Target, a SWIM-type domain-containing protein from a Candidatus Aenigmatarchaeota archaeon: MLREINLKYNSRIMEKLSVEIVQKGKLLVELGKVSKDLDTEKRVYFSVEGEEEEHSVIFEKGNKEWKCDCKYNSLHNRLCSHIYACMLKEKLI

Starting nanobody, numbered sequentially along the chain: QVQLVESGGALVQPGGSLRLSCAASGFTLSDYASRWYRQAPGKEREWVAGMSRRSGRTSYEDSVKGRFTISRDDARNTVYLQMNSLKPEDTAVYYCNVFRRRSYWGQGTQVTVSS

Structure prediction before any mutation:
Amino acid sequence: MLREINLKYNSRIMEKLSVEIVQKGKLLVELGKVSKDLDTEKRVYFSVEGEEEEHSVIFEKGNKEWKCDCKYNSLHNRLCSHIYACMLKEKLI
Amino acid sequence: QVQLVESGGALVQPGGSLRLSCAASGFTLSDYASRWYRQAPGKEREWVAGMSRRSGRTSYEDSVKGRFTISRDDARNTVYLQMNSLKPEDTAVYYCNVFRRRSYWGQGTQVTVSS
């Protein structure tokens, strides 16, 4: 199981988030659209059900890096609602 | 009841090809995202390939791009992984995974690439 991440680091990330991303991420969790597929020593793999497509979210435990295959994250390296939802489900924020 | 059964794993020489199958029962496979993972000896399970449920868009881990192809046959309710130009580092147990609201896993099938 993924342990709680330092809120100081996550707070700086969240301080840059739009209200829309936060609200969408909360809704994804409330509607049960986030699933943890696999939790390994090095990585956690999640699936997030979007409106049109499913998205894969990966957490790298070693460097505490989150990645999502959606365009907002993969092309622009920004924290998306899918990652935010995974953080909420894991109680890291 | 959702069930996934992988098959097609075998011993094959480097440079060879193999097609893995994942037959689904208890649900319509095209309503789910489909993925393949693998676990090499002494390593943790890692994602290999995926296919979205609606668009059928595929994605691949960098080391398998151009060599592996995920596909789906809706009439047979089966997802495939075509593996070409196999290398010893592709040796692993390969797992089928599907997702919609939650994930389901198959039992795995062993692929061994050795001369």

All structures and outcomes described here were predicted by computation, and none was measured in an experiment.

## Step 1: L29A and S103T

L29A shortened a hydrophobic side chain in the binder's CDR1, and S103T added a methyl group in CDR3. Neither original residue had identifiable partners, because the starting nanobody could not be placed reliably on the target. The variant's predicted binding was judged far better, and it became the parent sequence.

T103 hydrogen-bonded to and rested against D37 on a target strand, while A29 made no lasting contact. Threonine can offer a carboxylate a hydroxyl on a more constrained side chain than serine's, but the effects of the two mutations could not be separated.

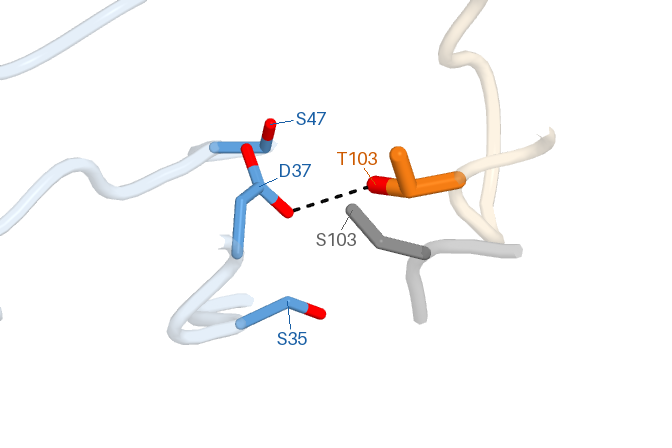
S103T beside target S35, D37 and S47, with the old side chain gray, the new one orange and target residues blue, as in all close-ups. Dashes in these pictures mark polar contacts in a single prediction; a bond that most other predictions lack is treated as absent in the text.

## Step 2: R53K and S55H

In CDR2, binder R53 formed a salt bridge with target E54 and hydrogen bonds with target E52 and E53, while binder S55 also hydrogen-bonded to E53. Given R53K and S55H, the model expected diminished binding, and the parent sequence was retained.

K53 paired with target E49 instead, and H55 only grazed target E52. Positive charge was preserved, so the loss may have reflected the undoing of hydrogen bonds along this acidic stretch.

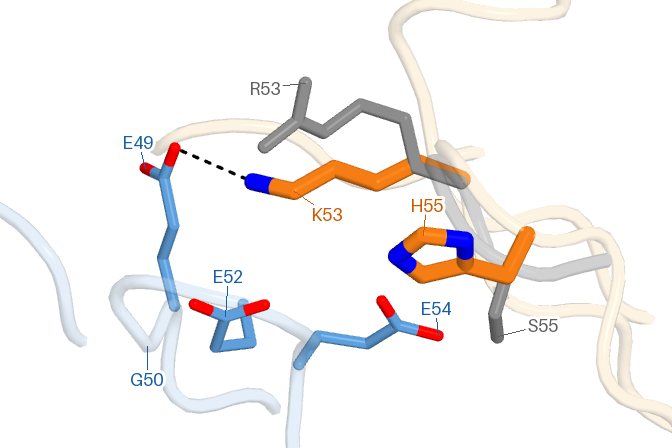
R53K and S55H with target E49, G50, E52 and E54, the old binder laid onto the new pose.

## Step 3: R57S

Binder R57, also in CDR2, hydrogen-bonded to the backbone of D69 in a target loop. For predicted binding, R57S was detrimental, and it was dropped.

Serine made no persistent contact. It was probably too short to reach the loop, and it lacked the positive charge that suited the acidic surroundings.

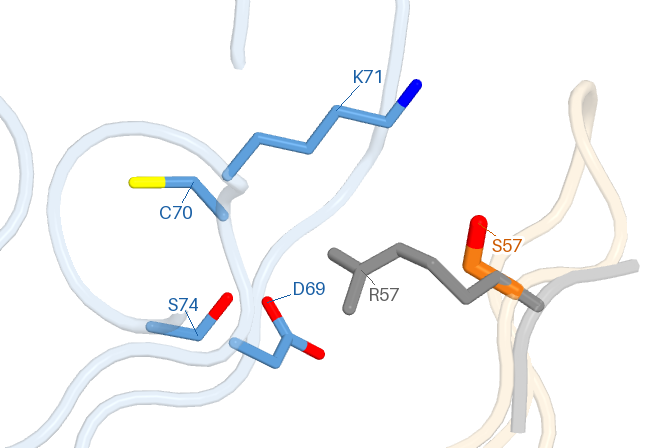
R57S with target D69, C70, K71 and S74.

## Step 4: R54I

Binder R54 in CDR2 lay against target E53 and hydrogen-bonded to it through its own backbone. R54I had essentially no effect on modelled binding, so the parent sequence stayed.

Isoleucine kept both interactions. Neither required a guanidinium group, which likely explained the tolerance.

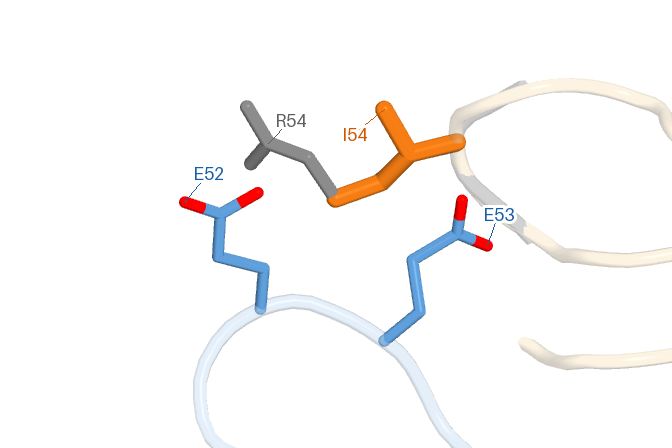
R54I with target E52 and E53.

## Step 5: F99H and R100G

In CDR3, binder F99 covered target S47, V48, E49 and E54, and binder R100 formed a salt bridge with E54. The F99H and R100G variant was predicted to engage the target far less strongly than the parent sequence did, and was discarded.

H99 hydrogen-bonded to target D37 but kept only S47 of its former partners. G100 scarcely reached E54, and binder R53 lost hydrogen bonds as well. The new polar contact apparently could not repay the combined loss of packing and charge pairing.

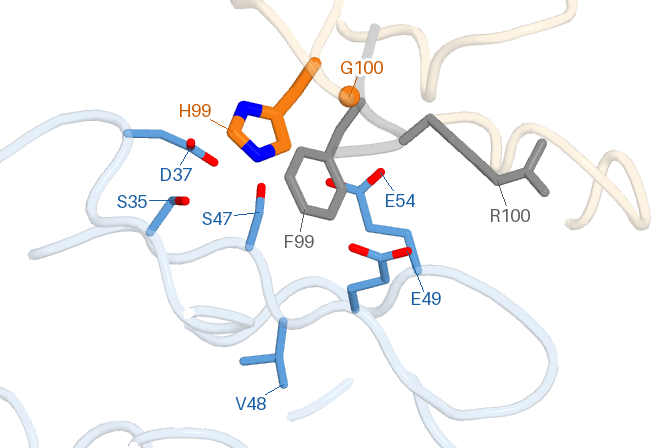
F99H and R100G with target S35, D37, S47, V48, E49 and E54.

## Step 6: S52G

S52G removed a small CDR2 side chain that only brushed target E53. Compared with the parent sequence, the variant was judged better in predicted binding, and the mutation was carried forward.

G52 was equally peripheral, but binder R54 gained a salt bridge with target E52, while framework E44 gave up hydrogen bonds to target T40 and K42. Glycine may have let CDR2 settle differently, although its own contacts did not explain the gain.

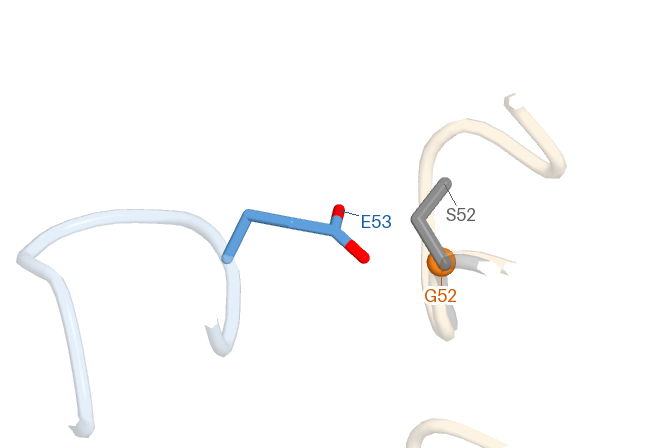
S52G with target E53.

## Step 7: R53L and F99G

R53L replaced the binder arginine that gripped target E52, E53 and E54, and F99G deleted the ring lying over the target strand from S47 to E49. The model expected greatly diminished binding, and neither mutation was kept.

No reliable pose emerged. Leucine could not form a salt bridge and glycine offered no side chain for packing, so either change might have been responsible.

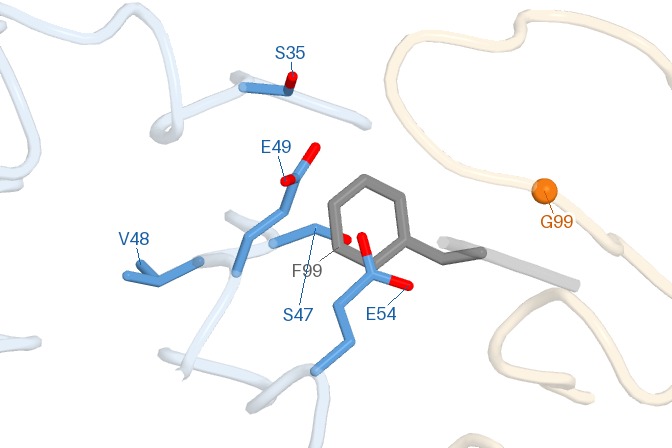
F99G with target S35, S47, V48, E49 and E54.

## Step 8: R100I and R101A

Binder R100 and R101 in CDR3 formed salt bridges with target E54 and E49, respectively, although R101 also sat near the like-charged target K33. For binding to the target, R100I with R101A was predicted to be severely detrimental, and the pair was rejected.

The variant could not be positioned with confidence. Any relief from repulsion by K33 was presumably outweighed by losing the partners of the glutamates.

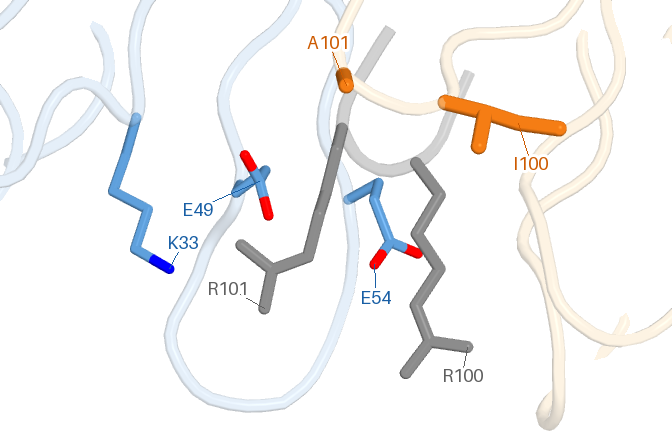
R100I and R101A with target K33, E49 and E54, the variant laid onto the earlier design's pose.

## Step 9: R102S

The next CDR3 arginine, binder R102, had no consistent partner on the target. R102S left predicted binding about the same and was not adopted.

S102 also stayed clear of the target, and the hydrogen bond from binder T103 to target D37 disappeared without evident cost. An arginine's value therefore seemed to depend on its placement more than on its contribution to net charge.

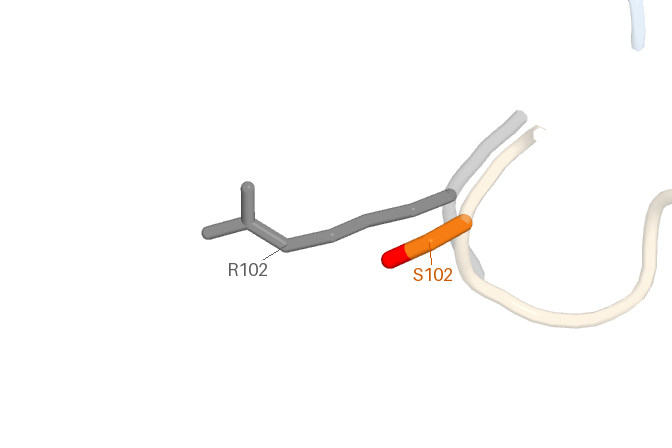
R102S, with no target residue close enough to be drawn.

## Step 10: S55P and R100N

Binder S55 hydrogen-bonded through its backbone to target E53, and binder R100 paired with target E54. In the model, the S55P and R100N variant engaged the target less strongly than the parent sequence, which remained in place.

Neither new residue held a contact, and binder R35 and W47 lost their links to target S56 and I58. Proline has no amide hydrogen to donate, and asparagine is short and uncharged, so both plausibly contributed.

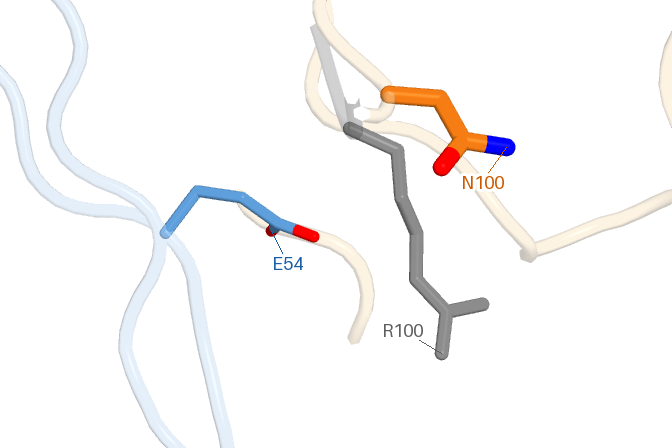
R100N with target E54.

## Step 11: F99Y and R101I

F99Y added a hydroxyl to the binder ring that lay across target S47, V48, E49 and E54, while R101I replaced the salt-bridge partner of E49. The variant's computed binding was judged far worse, and it was set aside.

Y99 kept much of the packing and hydrogen-bonded to the backbone of target K33 and E49, but I101 only skimmed target S35 and E49. The missing charge could have been costly, or the hydroxyl could have shifted the binder, which lost contacts elsewhere.

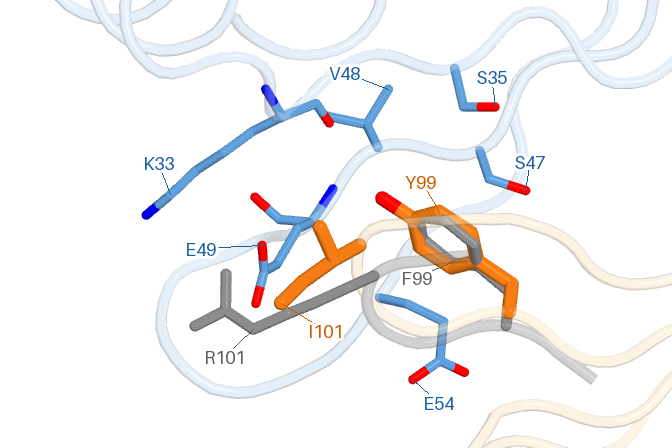
F99Y and R101I with target K33, S35, S47, V48, E49 and E54.

## Step 12: S59T and R100L

Binder S59 in CDR2 made marginal contact with target D69, while binder R100 leaned on target E54 in a salt bridge. Given S59T and R100L, the model expected weaker binding, and the parent sequence stood.

T59 remained marginal, and L100 did not engage the target. The lost salt bridge was the likelier cause, since leucine offered a carboxylate no complementary charge.

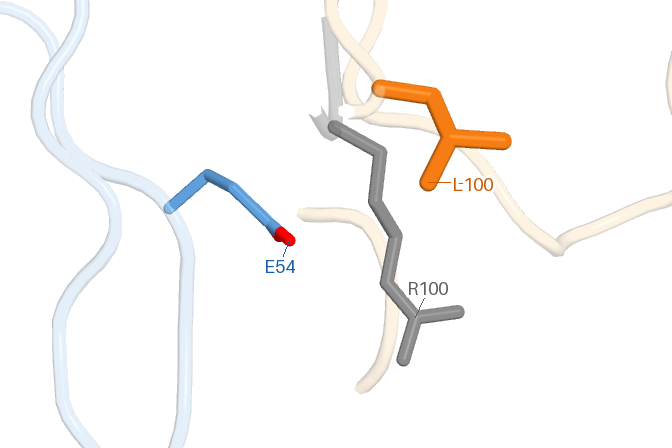
R100L with target E54.

## Step 13: S34A

S34A removed a hydroxyl from a CDR1 residue that had no regular contact with the target. The mutation was detrimental to predicted binding and was not retained at this step.

A34 made no contact either. Framework E44 regained hydrogen bonds, while binder R57, F99 and R101 lost packing against target K71, V48 and E49, respectively. The effect appeared indirect, and its cause was unclear.

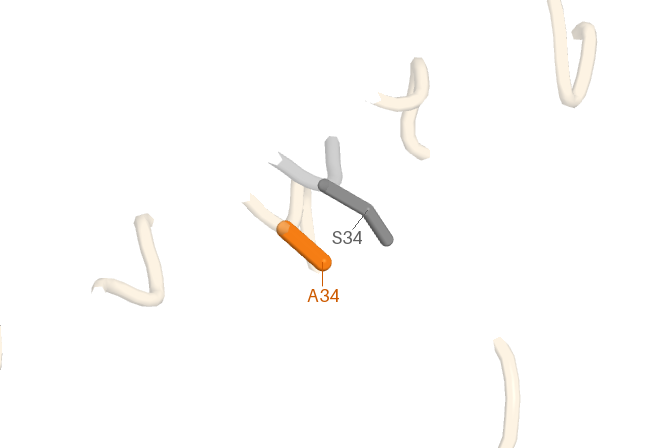
S34A, with no target residue near enough to be drawn.

## Step 14: A33G

Binder A33 in CDR1 touched target E54 only lightly. A33G sharply weakened modelled binding and was discarded.

G33 made the same faint contact, and framework E46 lost its salt bridge with target R43. These changes hardly accounted for so large an effect. Glycine may have loosened CDR1 or removed a methyl group that supported neighboring side chains.

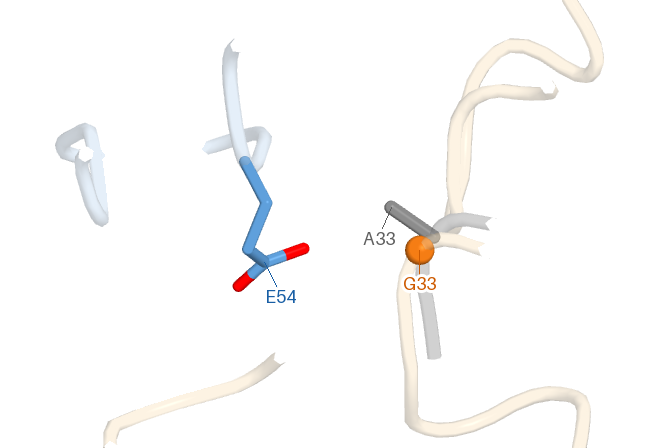
A33G with target E54.

## Step 15: R57Y

Binder R57 now lay along target K71 as well as hydrogen-bonding to the backbone of target D69. The R57Y variant was predicted to engage the target much less strongly than the parent sequence did, and was not kept.

Tyrosine preserved the bond to D69, added one to target H55 and pressed against target E53. However, binder R54 lost its salt bridge and binder S55 its backbone hydrogen bond. Together with R57S, this suggested that the site preferred a long, flexible cation, and that new local contacts could come at a neighbor's expense.

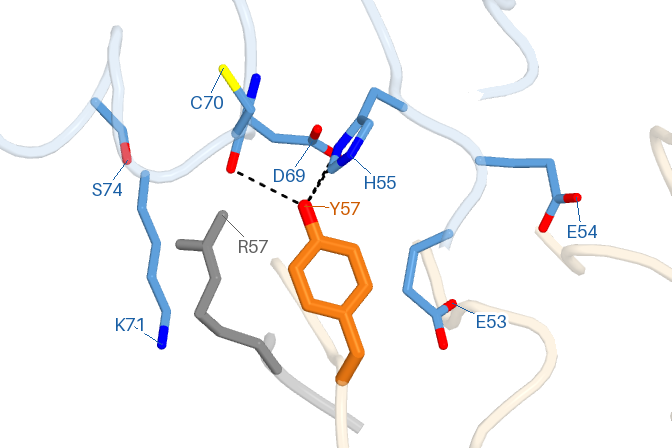
R57Y with target E53, E54, H55, D69, C70, K71 and S74.

## Step 16: R53N and T103D

Binder R53 engaged the target's glutamates from E52 to E54, and binder T103 hydrogen-bonded to target D37. With R53N and T103D, predicted binding was judged far worse, and the parent sequence was unchanged.

The model found no dependable binding arrangement. Asparagine lacked arginine's reach and charge, and aspartate would have brought a negative charge up to D37. Both were plausible liabilities against this acidic face.

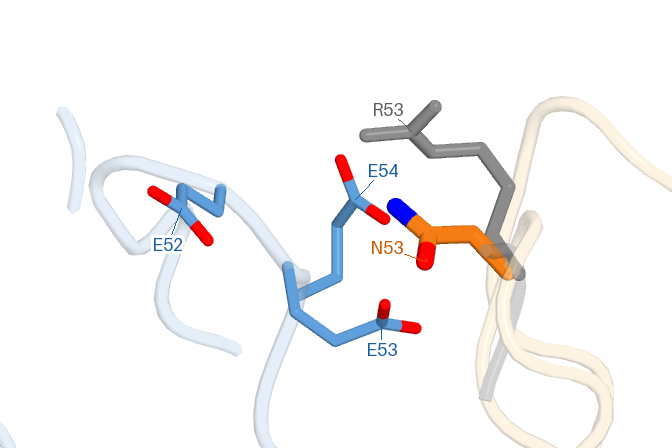
R53N with target E52, E53 and E54, the variant laid onto the earlier design's pose.

## Step 17: S34A and G52Q

Binder S34 had no lasting partner on the target, and binder G52 merely grazed target E53. Given S34A and G52Q, the model expected greatly improved binding, and this variant became the parent sequence.

Q52 lay against target E53 and hydrogen-bonded to target H55 and D69, including the backbone of D69. A34 remained out of contact. Since S34A alone had been unfavorable, glutamine was the probable source of the gain. Its amide, able to donate and accept hydrogen bonds, apparently linked separate target segments that serine and glycine had been too short to reach.

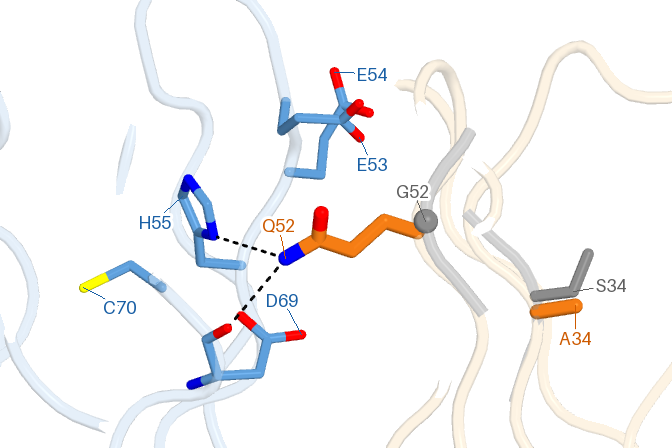
G52Q and S34A with target E53, E54, H55, D69 and C70.

## Step 18: S59T

Binder S59 still sat at the fringe of target D69. For predicted binding, S59T was neutral, and it was not taken up.

T59 was just as loosely engaged, and an added hydrogen bond from binder S55 to target E53 brought no clear benefit. This tolerance, though seen in a later parent sequence, supported R100L as the main liability in step 12.

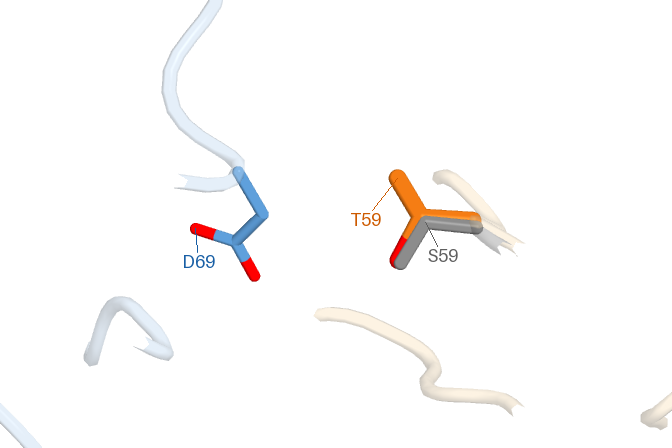
S59T with target D69.

## What the predictions favored

The best design came from step 17. It carried L29A, S34A, S52Q and S103T, had a confidently modelled interface, and was predicted to bind far better than the starting nanobody.

Its sequence: QVQLVESGGALVQPGGSLRLSCAASGFTASDYAARWYRQAPGKEREWVAGMQRRSGRTSYEDSVKGRFTISRDDARNTVYLQMNSLKPEDTAVYYCNVFRRRTYWGQGTQVTVSS

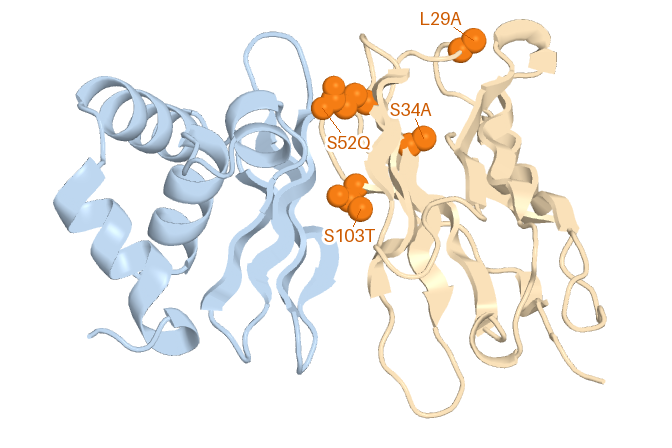
The whole final complex, with the target pale blue, the binder pale orange and side chains that differ from the start as orange spheres.

The predictions favored long polar and basic side chains placed precisely on an acidic surface. In CDR2, binder Q52 bridged target H55 and D69, R53 paired with target E54, and R57 reached target D69 and K71. Binder positions 54 and 55 supplied backbone hydrogen bonds to target E53. In CDR3, F99 provided a flat ring over the target strands, and T103 a hydroxyl for target D37.

Other contacts were never tested by mutation. Binder R35 engaged target D37, S47 and S56, and framework E44 and E46 paired with target R43. Binder Y37, R45, W47 and W105 covered the hydrophobic patch of target L38, Y45 and I58.

The predictions argued against replacing binder R57 or trimming A33 to glycine. Every variant that altered R53, S55, F99, R100 or R101 also fared worse, although always with a second mutation, and R100 and R101 were not among the final model's persistent contacts. An acid facing target D37 looked similarly risky. Binder positions 54, 59 and 102 tolerated the single substitutions tried. Overall, the model favored keeping the well-placed arginines and the ring at position 99, with a glutamine at position 52 to span the gap between target H55 and D69.